User: How can an antibody grip a largely helical surface where methionines and other hydrophobic side chains lie among charges of both signs? The target is a bacterial PRD domain-containing protein, and the binder is an antibody Fv.

Target sequence: MNLETRLEILHSSSVIDTDTKDIMVKIINMFKDKYNIILTEENASMMVTHISMAIMRVKNNEDIKSIDVAAYQEVLENENYEKVLEIYDDILAISNISFPEDEKKYILVNICVILENI

Starting Fv: VH: EVQLVQSGAEVKKPGESLKISCKGSGYFTTSYAIGWVRQMPGKGLEWMGIIYRNLTNIRYSPSFQGQVTISADKSITTAYLQWSSLKASDTAMYYCARADGLWFLFRYDLWGQGTLVTVSS VL: DIVMTQTPLSSPVTLGQPASISCRSSQSLLNIDNIYMLSWLQQRPGQPPRLLIYENVFRHSGVPDRFSGSGAGTDFTLKISRVEAEDVGVYYCMQLLELPYTFGGGTKVEIK

Computed backbone of the complex, before any changes:
């Protein structure tokens, strides 16, 4: 299973729309092109799924439960915090989505996980 | 290449203590948690509990709370399952499994070979 | 606790023919991202369990494409498109949505 297959399954089952799938392909390519990070099903299935759903929730005006405080504290204490924020800003630029604060916190946690696994 | 290797089969009497182990060859920073599963002879699988990489968060199935102790060394490269006083009904195969992922999205992707525990008079 | 109910208990199948295994949960298995927290495991005779399918539909690395998962709501299905001799064993569904995690009772696949 690879990330393209994951996105195709989410799209073909109408979980995400075509625009969201295209945005996620651009985000995957940005990790490779800008950060020299190759995203795979093994290292990034969680982030790819979560960002896809965050985009759909924003489009549908849906909320998400606040992230556990302890999980978010790990982001704030991360040595790569500035790089995490830089990657987040690139995701915003690609998606053109204004994420609510609760969505932002989940996305930051996922980026931290990616950086810990490289 | 990543493996979970469990300690060898045990033959015990009721009332004896026992501690079995599950050792991972993987690096601890990629491991999220280790779970334990019981399989009684000829029966299905039963989830016993899980220990997370921070070692202070341990969760038990209500059926096993107070019956066993789950622990790990500081690197979470070896997890343990422990009885203070075995019963004949503890005769079973015990598996460990690695939970890979995050607390809201994970899977048991790697399983140990099992440890057969036999408790008889 | 989420109860997982598997049917059939036993599925004798002719080599090369399909097999279908059902699993029903007592409640929805959707997580916060609308992903079904359901795994399918295979246990060959004398072996430990092995992950086949995670999140209802995704094949684990190294699992042949003759295995597929599907379903919605509380009803889930594992299919083997063409059963091979190595597919003999017991298959379990497992929910990973909430503690305590629970398994179905198992379905034995055997060659007739």
């Amino acid at each position: 299973m690879n990330l393209e297959t994951r996105l195709e399954i989410l799209h073909s089952s109408s979980v995400i729309d075509t625009d969201t799938k295209d945005i996620m392909v651009k985000i995957i390519n940005m990790f490779k092109d800008k950060y020299n990070i190759i995203l795979t099903e093994e290292n990034a299935s969680m982030m790819v799924t979560h960002i896809s759903m965050a985009i759909m929730r924003v489009k549908n005006n849906e909320d998400i439960k606040s992230i556990d405080v302890a999980a978010y504290q790990e982001v704030l204490e991360n040595e790569n915090y500035e790089k995490v924020l830089e990657i987040y800003d690139d995701i915003l630029a690609i998606s053109n989505i204004s994420f609510p604060e609760d969505e932002k916190k989940y996305i930051l946690v996922n980026i931290c996980v990616i950086l810990e696994n490289i | 290449e990543v493996q979970l290797v469990q300690s060898g089969a045990e033959v015990k009497k009721p009332g004896e203590s026992l501690k079995i182990s599950c050792k991972g060859s993987g690096y601890f920073t990629t491991s999220y948690a280790i779970g334990w599963v019981r399989q009684m002879p000829g029966k299905g699988l039963e989830w016993m509990g899980i220990i997370y990489r921070n070692l202070t968060n341990i969760r038990y199935s209500p059926s096993f709370q107070g019956q066993v102790t789950i622990s790990a060394d500081k690197s979470i490269t070896t997890a343990y399952l422990q009885w203070s006083s075995l019963k004949a009904s503890d005769t079973a195969m015990y598996y460990c499994a690695r939970a890979d992922g995050l607390w809201f999205l994970f899977r048991y992707d790697l399983w140990g070979q099992g440890t057969l525990v036999t408790v008889s008079s | 606790d989420i109860v997982m109910t598997q049917t059939p208990l036993s599925s004798p199948v002719t080599l090369g023919q399909p097999a279908s295994i059902s699993c029903r949960s007592s409640q929805s298995l959707l997580n916060i991202d609308n992903i079904y927290m359901l795994s399918w495991l295979q246990q060959r005779p004398g072996q430990p369990p092995r992950l086949l399918i995670y999140e209802n539909v995704f094949r684990h690395s190294g699992v042949p494409d003759r295995f597929s998962g599907s379903g919605a709501g509380t009803d889930f299905t594992l299919k083997i498109s063409r059963v091979e001799a190595e597919d003999v064993g017991v298959y379990y569904c497992m929910q990973l949505l909430e503690l305590p995690y629970t398994f179905g009772g198992g379905t034995k696949v055997e060659i007739k």

Advisor: It has to cover the nonpolar patches while giving nearby charges suitable partners. Every structure and binding outcome discussed here is computed, not measured. Each step is compared with the incumbent, the best design so far. Numbering is sequential along each chain, and binder residues are marked heavy-chain or light-chain.

User: What do heavy-chain Arg53His and Phe104Val do?

Advisor: The pair is predicted to improve binding and becomes the incumbent. In CDR-H2, histidine replaces a salt bridge to target Glu74 with a hydrogen bond and close packing. In CDR-H3, the phenylalanine lies against target Tyr106, whereas valine meets Met46. Either substitution could carry the gain.

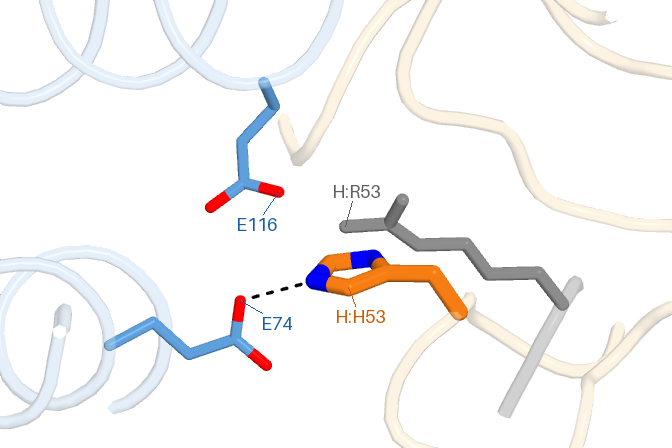
Heavy-chain Arg53His is shown near target Glu74 and Glu116, with the old side chain gray, the new one orange and target residues blue. Dashes in these pictures mark polar contacts in a single prediction; the discussion ignores those that don't recur across predictions.

User: And heavy-chain Thr30Met with Asp100Lys?

Advisor: This step is expected to enhance affinity, so both are kept. The CDR-H1 threonine has no stable partner, but methionine nestles against target Glu74, Cys112 and Glu116, with a backbone hydrogen bond to Glu116. Lysine replaces an acid near target Glu42, forming a salt bridge and bonding to its backbone. Added burial and better charge matching may both contribute.

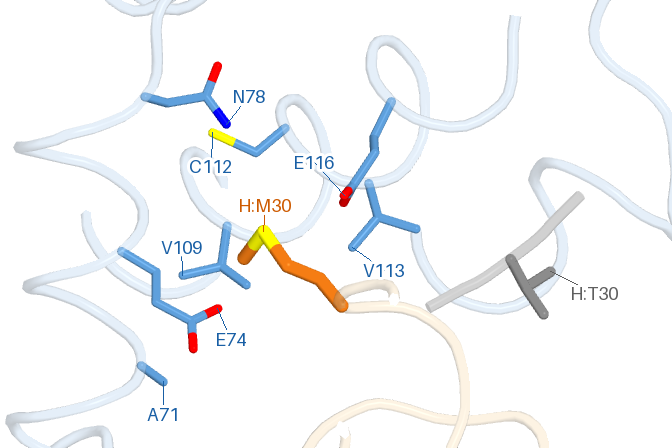
Heavy-chain Thr30Met appears beside target Glu74, Cys112 and Glu116, with the old binder laid onto the new pose.

User: What about heavy-chain Trp103Val?

Advisor: Predicted binding is about the same, and the incumbent stays. This CDR-H3 tryptophan spans target Ile67, Ala71, Tyr106 and Val109, while valine reaches only Ile67. The large ring apparently contributes less than its footprint suggests.

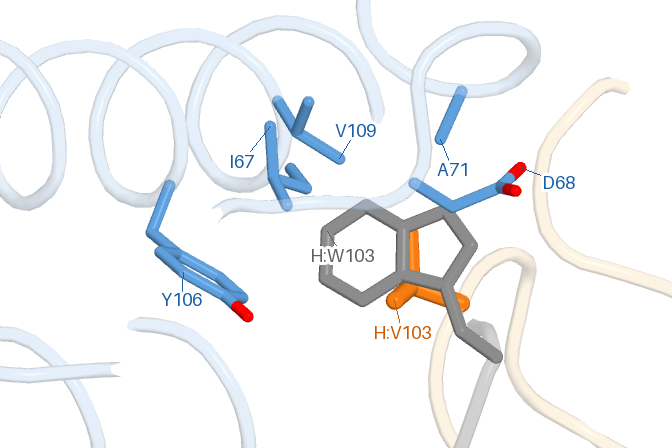
Heavy-chain Trp103Val is shown with target Ile67, Ala71, Tyr106 and Val109.

User: How does heavy-chain Ser31Leu fare with light-chain Ile35Leu and Phe58Val?

Advisor: That variant is predicted to bind more weakly and is set aside. Heavy-chain Leu31 trades serine's hydrogen bond to target Asn117 for contact with Glu116, and neighboring heavy-chain Met30 loses part of its hold. Light-chain Leu35 still meets target Thr49. In CDR-L2, the phenylalanine covers target Met1, Arg6 and Ile9, but valine retains only Met1. The cost could lie in either chain.

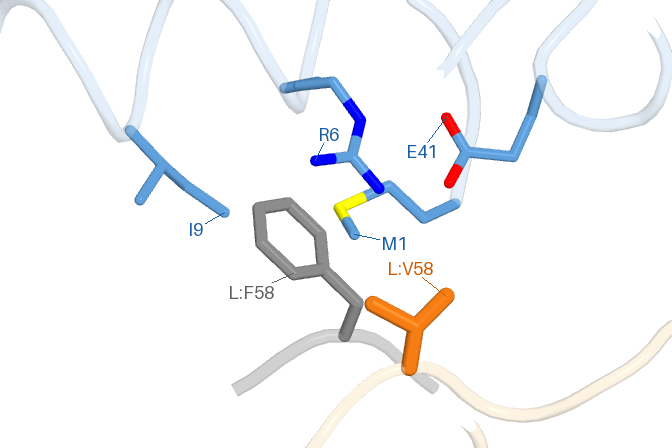
Light-chain Phe58Val is shown with target Met1, Arg6 and Ile9.

User: What happens with heavy-chain Tyr32Phe and light-chain Asp33Arg?

Advisor: They are expected to reduce affinity sharply, and neither is kept. The tyrosine only grazes target Glu42, but the CDR-L1 aspartate hydrogen-bonds to target His50, rests against Met53 and pairs with Arg57. Placing arginine beside Arg57 plausibly causes repulsion, though the variant cannot be positioned reliably, so its contacts are unknown.

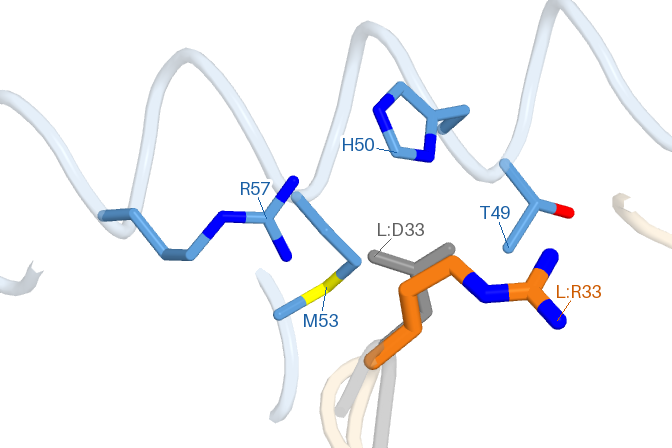
Light-chain Asp33Arg appears near target His50, Met53 and Arg57, with the variant laid onto the earlier design's pose.

User: And light-chain Phe58Ser?

Advisor: It is predicted to impair binding severely, so the phenylalanine stays. Serine makes no lasting contact where the ring covers target Met1, Arg6 and Ile9, and the binder shifts its pose. As a lone substitution, it shows that this position matters in the predictions, probably because a broad nonpolar face suits those side chains, including the arginine's hydrocarbon stem.

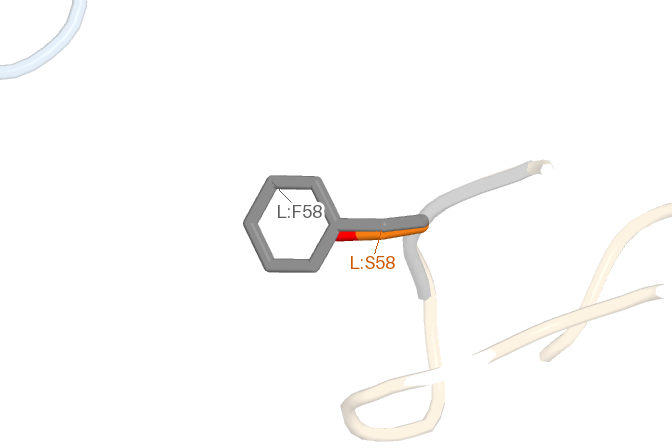
Light-chain Phe58Ser is shown with the old binder laid onto the new pose and no target residue near enough to draw.

User: What if heavy-chain Ser31His accompanies Trp103Val?

Advisor: The combination is expected to reduce affinity and is dropped. Histidine bonds to target Glu116 instead of Asn117, while valine touches target Asp68 and Ala71. Since the valine alone is neutral, suspicion falls on histidine or the pairing. As in the heavy-chain Leu31 variant, heavy-chain Met30 loses target Cys112 and its backbone bond to Glu116, suggesting that bulk next door unsettles it.

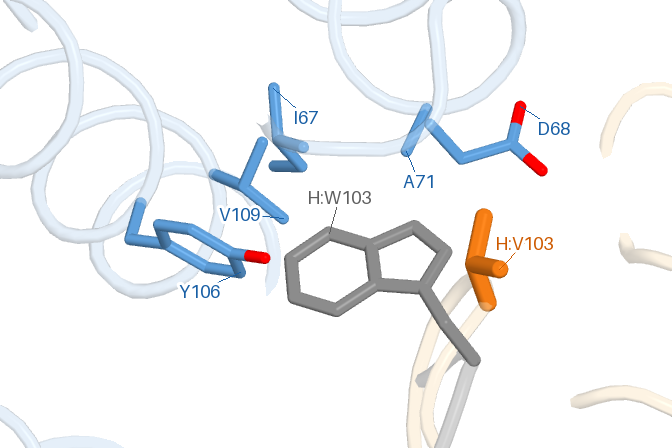
Heavy-chain Trp103Val is shown with target Ile67, Asp68, Ala71 and Tyr106.

User: How about heavy-chain Leu102Val and Trp103Leu with light-chain Asn34Arg?

Advisor: This design is predicted to bind more tightly and takes over as incumbent. Heavy-chain position 102 moves from target Val109 to Met46, Asn110 and Val113, while heavy-chain Leu103 keeps target Ile67, Tyr106 and Val109. Light-chain Arg34 lies against target Val15 and Met53, as the asparagine does. The smaller CDR-H3 side chains may fit the helices better, but no substitution is isolated.

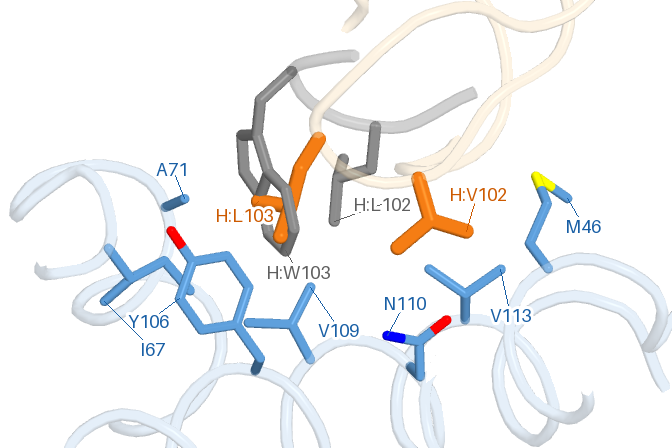
Heavy-chain Trp103Leu and Leu102Val are shown among target Met46, Ile67, Tyr106, Val109 and Val113.

User: What does heavy-chain Leu105Met do?

Advisor: It is expected to enhance affinity and is carried forward. Neither side chain at this CDR-H3 position touches the target consistently, so the contacts do not explain the gain.

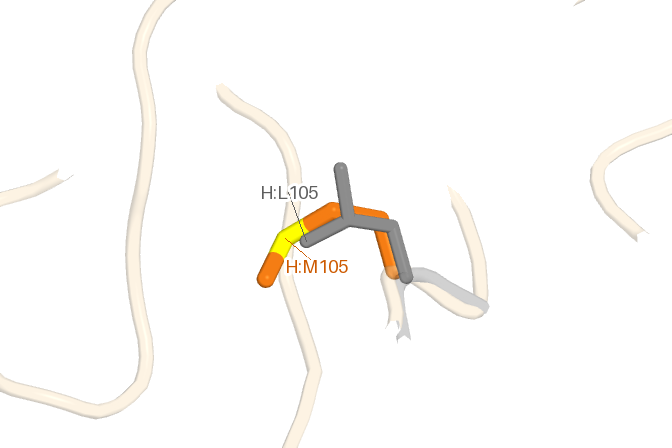
Heavy-chain Leu105Met is shown with no target residue close enough to draw.

User: And heavy-chain Ser31Gly with Val104Asp?

Advisor: Together they are predicted to improve binding, and both join the incumbent. Glycine gives up serine's hydrogen bond to target Asn117, but heavy-chain Met30 gains a backbone bond to that residue, perhaps because the loop can settle differently. The valine has no regular partner by now, whereas aspartate forms a salt bridge with target Lys65. Heavy-chain Met105 also reaches target Met46.

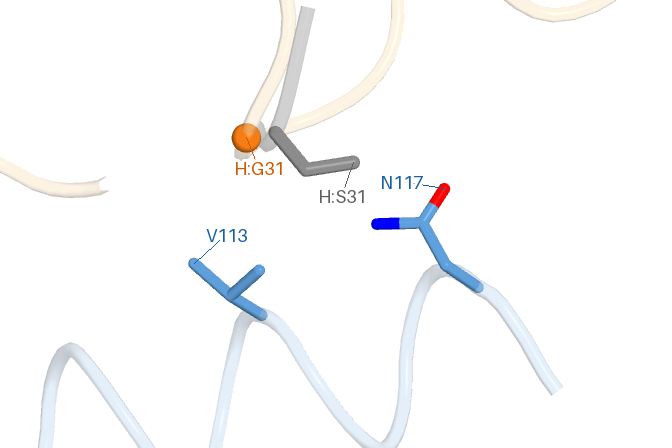
Heavy-chain Ser31Gly is shown with target Val113 and Asn117.

User: What comes of light-chain Ile32Phe and Asp33Tyr?

Advisor: The variant is predicted to bind more weakly, leaving the incumbent in place. Phenylalanine keeps target Ile64 but loses Tyr106 and the backbone hydrogen bond to Arg57. Tyrosine preserves the contacts with target His50 and Met53, without the salt bridge. Target Arg57 thus exchanges its polar partners for an aromatic neighbor, probably a poor trade.

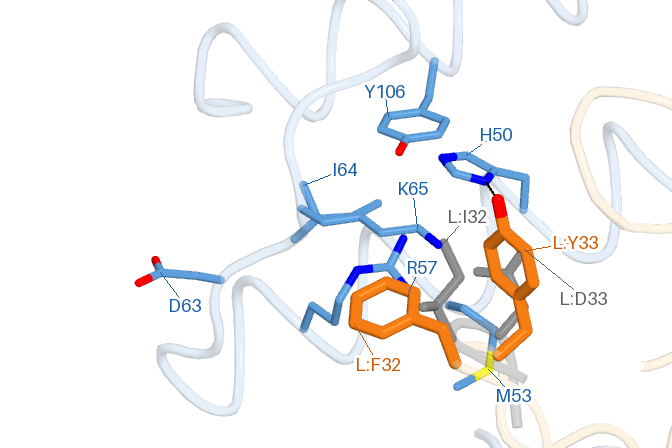
Light-chain Asp33Tyr and Ile32Phe are shown with target His50, Met53, Arg57 and Ile64.

User: What about heavy-chain Leu103Tyr with light-chain Asp33Ser?

Advisor: This step is predicted to impair binding and is not adopted. Tyrosine hydrogen-bonds to target His50 and keeps Tyr106, but relinquishes Ile67 and Val109. Serine merely brushes the helix, losing aspartate's bonds to target His50 and Arg57. The salt bridge to target Lys65 also disappears, so several losses could be responsible.

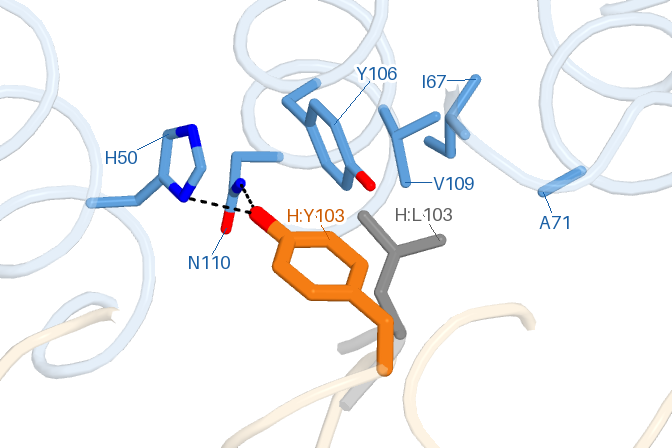
Heavy-chain Leu103Tyr is shown with target His50, Ile67, Tyr106 and Val109.

User: How do heavy-chain Phe28Ile, Met30Arg and Leu103Gly fare?

Advisor: They are expected to reduce affinity greatly, and all are discarded. Heavy-chain position 28 has no persistent contact either way. Arginine gains salt bridges to target Glu74 and Glu116 but loses methionine's contact with Cys112. Glycine abandons target Ile67, Tyr106 and Val109. The new charge pairs seem unable to repay the lost nonpolar packing.

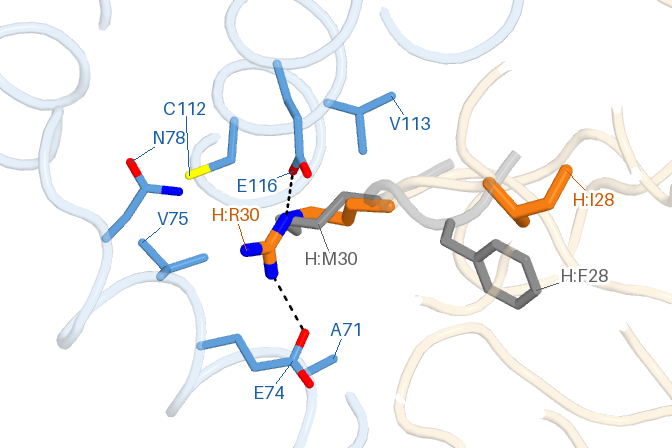
Heavy-chain Met30Arg and Phe28Ile are shown with target Glu74, Cys112 and Glu116.

User: And heavy-chain Met30Lys with Gly101Thr?

Advisor: This pair is predicted to bind more weakly, so the incumbent stands. Lysine pairs with target Glu74 but loses Cys112 and the backbone bond to Glu116, and heavy-chain His53 no longer lies against target Glu74. Threonine, like glycine, only skims target Met46. Methionine appears to suit this spot better than a cation, although replacing a CDR-H3 glycine could also strain the loop.

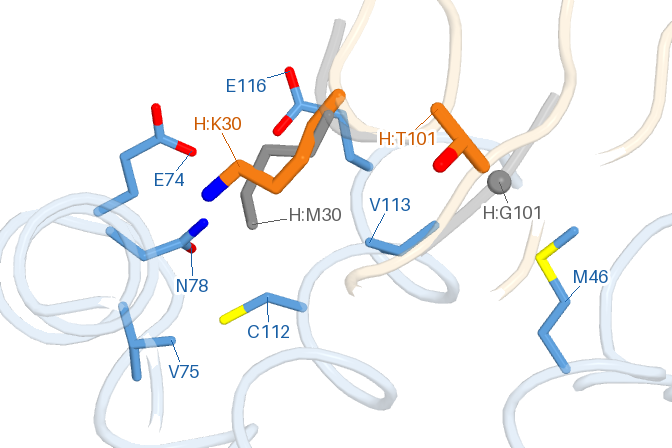
Heavy-chain Met30Lys and Gly101Thr are shown with target Met46, Glu74, Cys112 and Glu116.

User: What does heavy-chain Asp104Ile do?

Advisor: Expected affinity hardly changes, and aspartate is retained. Isoleucine forfeits the salt bridge to target Lys65 and scarcely reaches His50. That bridge therefore looks dispensable, which hints that heavy-chain Gly31 matters more in the earlier paired gain.

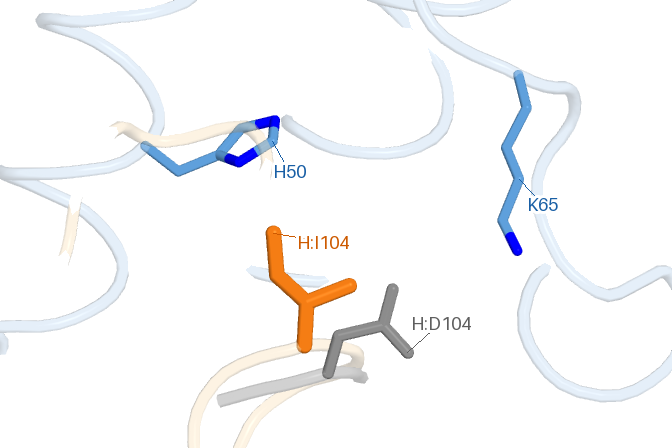
Heavy-chain Asp104Ile is shown with target His50 and Lys65.

User: And light-chain Ile35Phe?

Advisor: It is predicted to impair binding, so isoleucine stays. The ring keeps target Thr49 and adds Leu10, while light-chain Arg59 loses touch with target Met1. Extra bulk in CDR-L1 may disturb the seating of the neighboring loop.

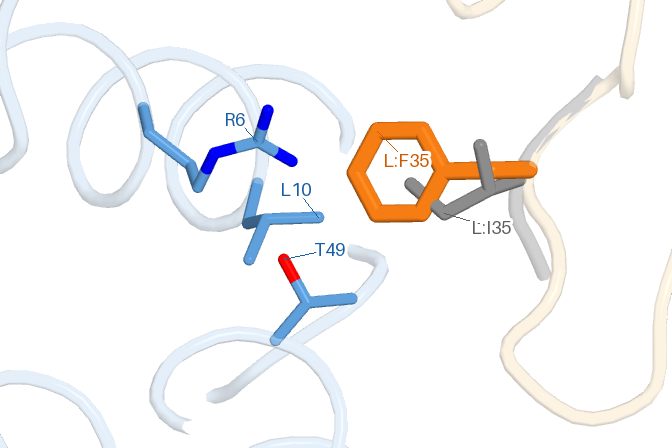
Light-chain Ile35Phe is shown with target Arg6, Leu10 and Thr49.

User: What about heavy-chain Val102Phe and Met105Val with light-chain Asp33Asn?

Advisor: Predicted binding stays roughly level, and the incumbent is unchanged. Phenylalanine keeps target Val113 and swaps Met46 and Asn110 for Ala71, Glu74 and Val109, while heavy-chain Val105 lets go of target Met46. Asparagine hydrogen-bonds to both target His50 and Arg57. A neutral partner for Arg57 may therefore suffice, though gains and losses could be cancelling.

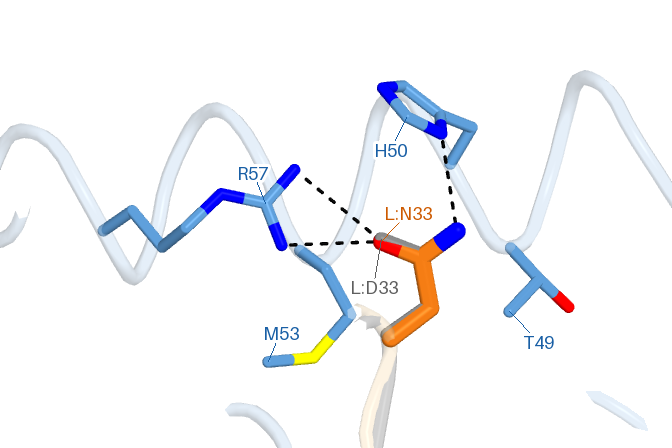
Light-chain Asp33Asn is shown with target His50, Met53 and Arg57.

User: Which design comes out best overall?

Advisor: It is the incumbent established by heavy-chain Ser31Gly and Val104Asp: VH: EVQLVQSGAEVKKPGESLKISCKGSGYFTMGYAIGWVRQMPGKGLEWMGIIYHNLTNIRYSPSFQGQVTISADKSITTAYLQWSSLKASDTAMYYCARAKGVLDMFRYDLWGQGTLVTVSS VL: DIVMTQTPLSSPVTLGQPASISCRSSQSLLNIDRIYMLSWLQQRPGQPPRLLIYENVFRHSGVPDRFSGSGAGTDFTLKISRVEAEDVGVYYCMQLLELPYTFGGGTKVEIK

Relative to the start, it carries heavy-chain Thr30Met, Ser31Gly, Arg53His, Asp100Lys, Leu102Val, Trp103Leu, Phe104Asp and Leu105Met, plus light-chain Asn34Arg. It is predicted to bind far more tightly, with a confidently modelled interface.

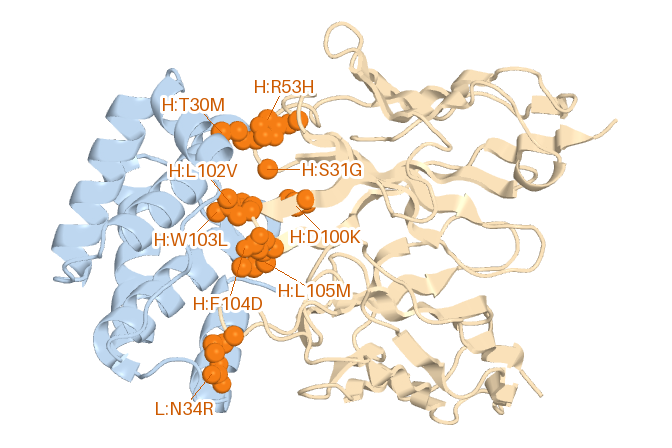
The final complex shows the target in pale blue and the binder in pale orange, with side chains that differ from the start as orange spheres.

User: So what does this target want from a binder?

Advisor: On the light-chain side, the predictions favor the aromatic Phe58 over target Met1, Arg6 and Ile9. They also favor a compact polar residue at light-chain 33 that engages both target His50 and Arg57, meaning aspartate or possibly asparagine.

On the heavy-chain side, the favored designs set Met30 against target Cys112 and its neighbors, with a small residue at heavy-chain 31. Heavy-chain His53 and Lys100 offer hydrogen bonds to target Glu74 and Glu42. Hydrophobic side chains at heavy-chain 102 and 103 cover the patch around target Ile67, Val109 and Val113, with some freedom in size, while heavy-chain 104 accepts aspartate or isoleucine.

The predictions argue most directly against serine at light-chain 58 and phenylalanine at light-chain 35. With less certainty, because the substitutions come in groups, they disfavor arginine, tyrosine or serine at light-chain 33, bulk at heavy-chain 31, glycine at heavy-chain 103, and trading the packing of heavy-chain Met30 for salt bridges.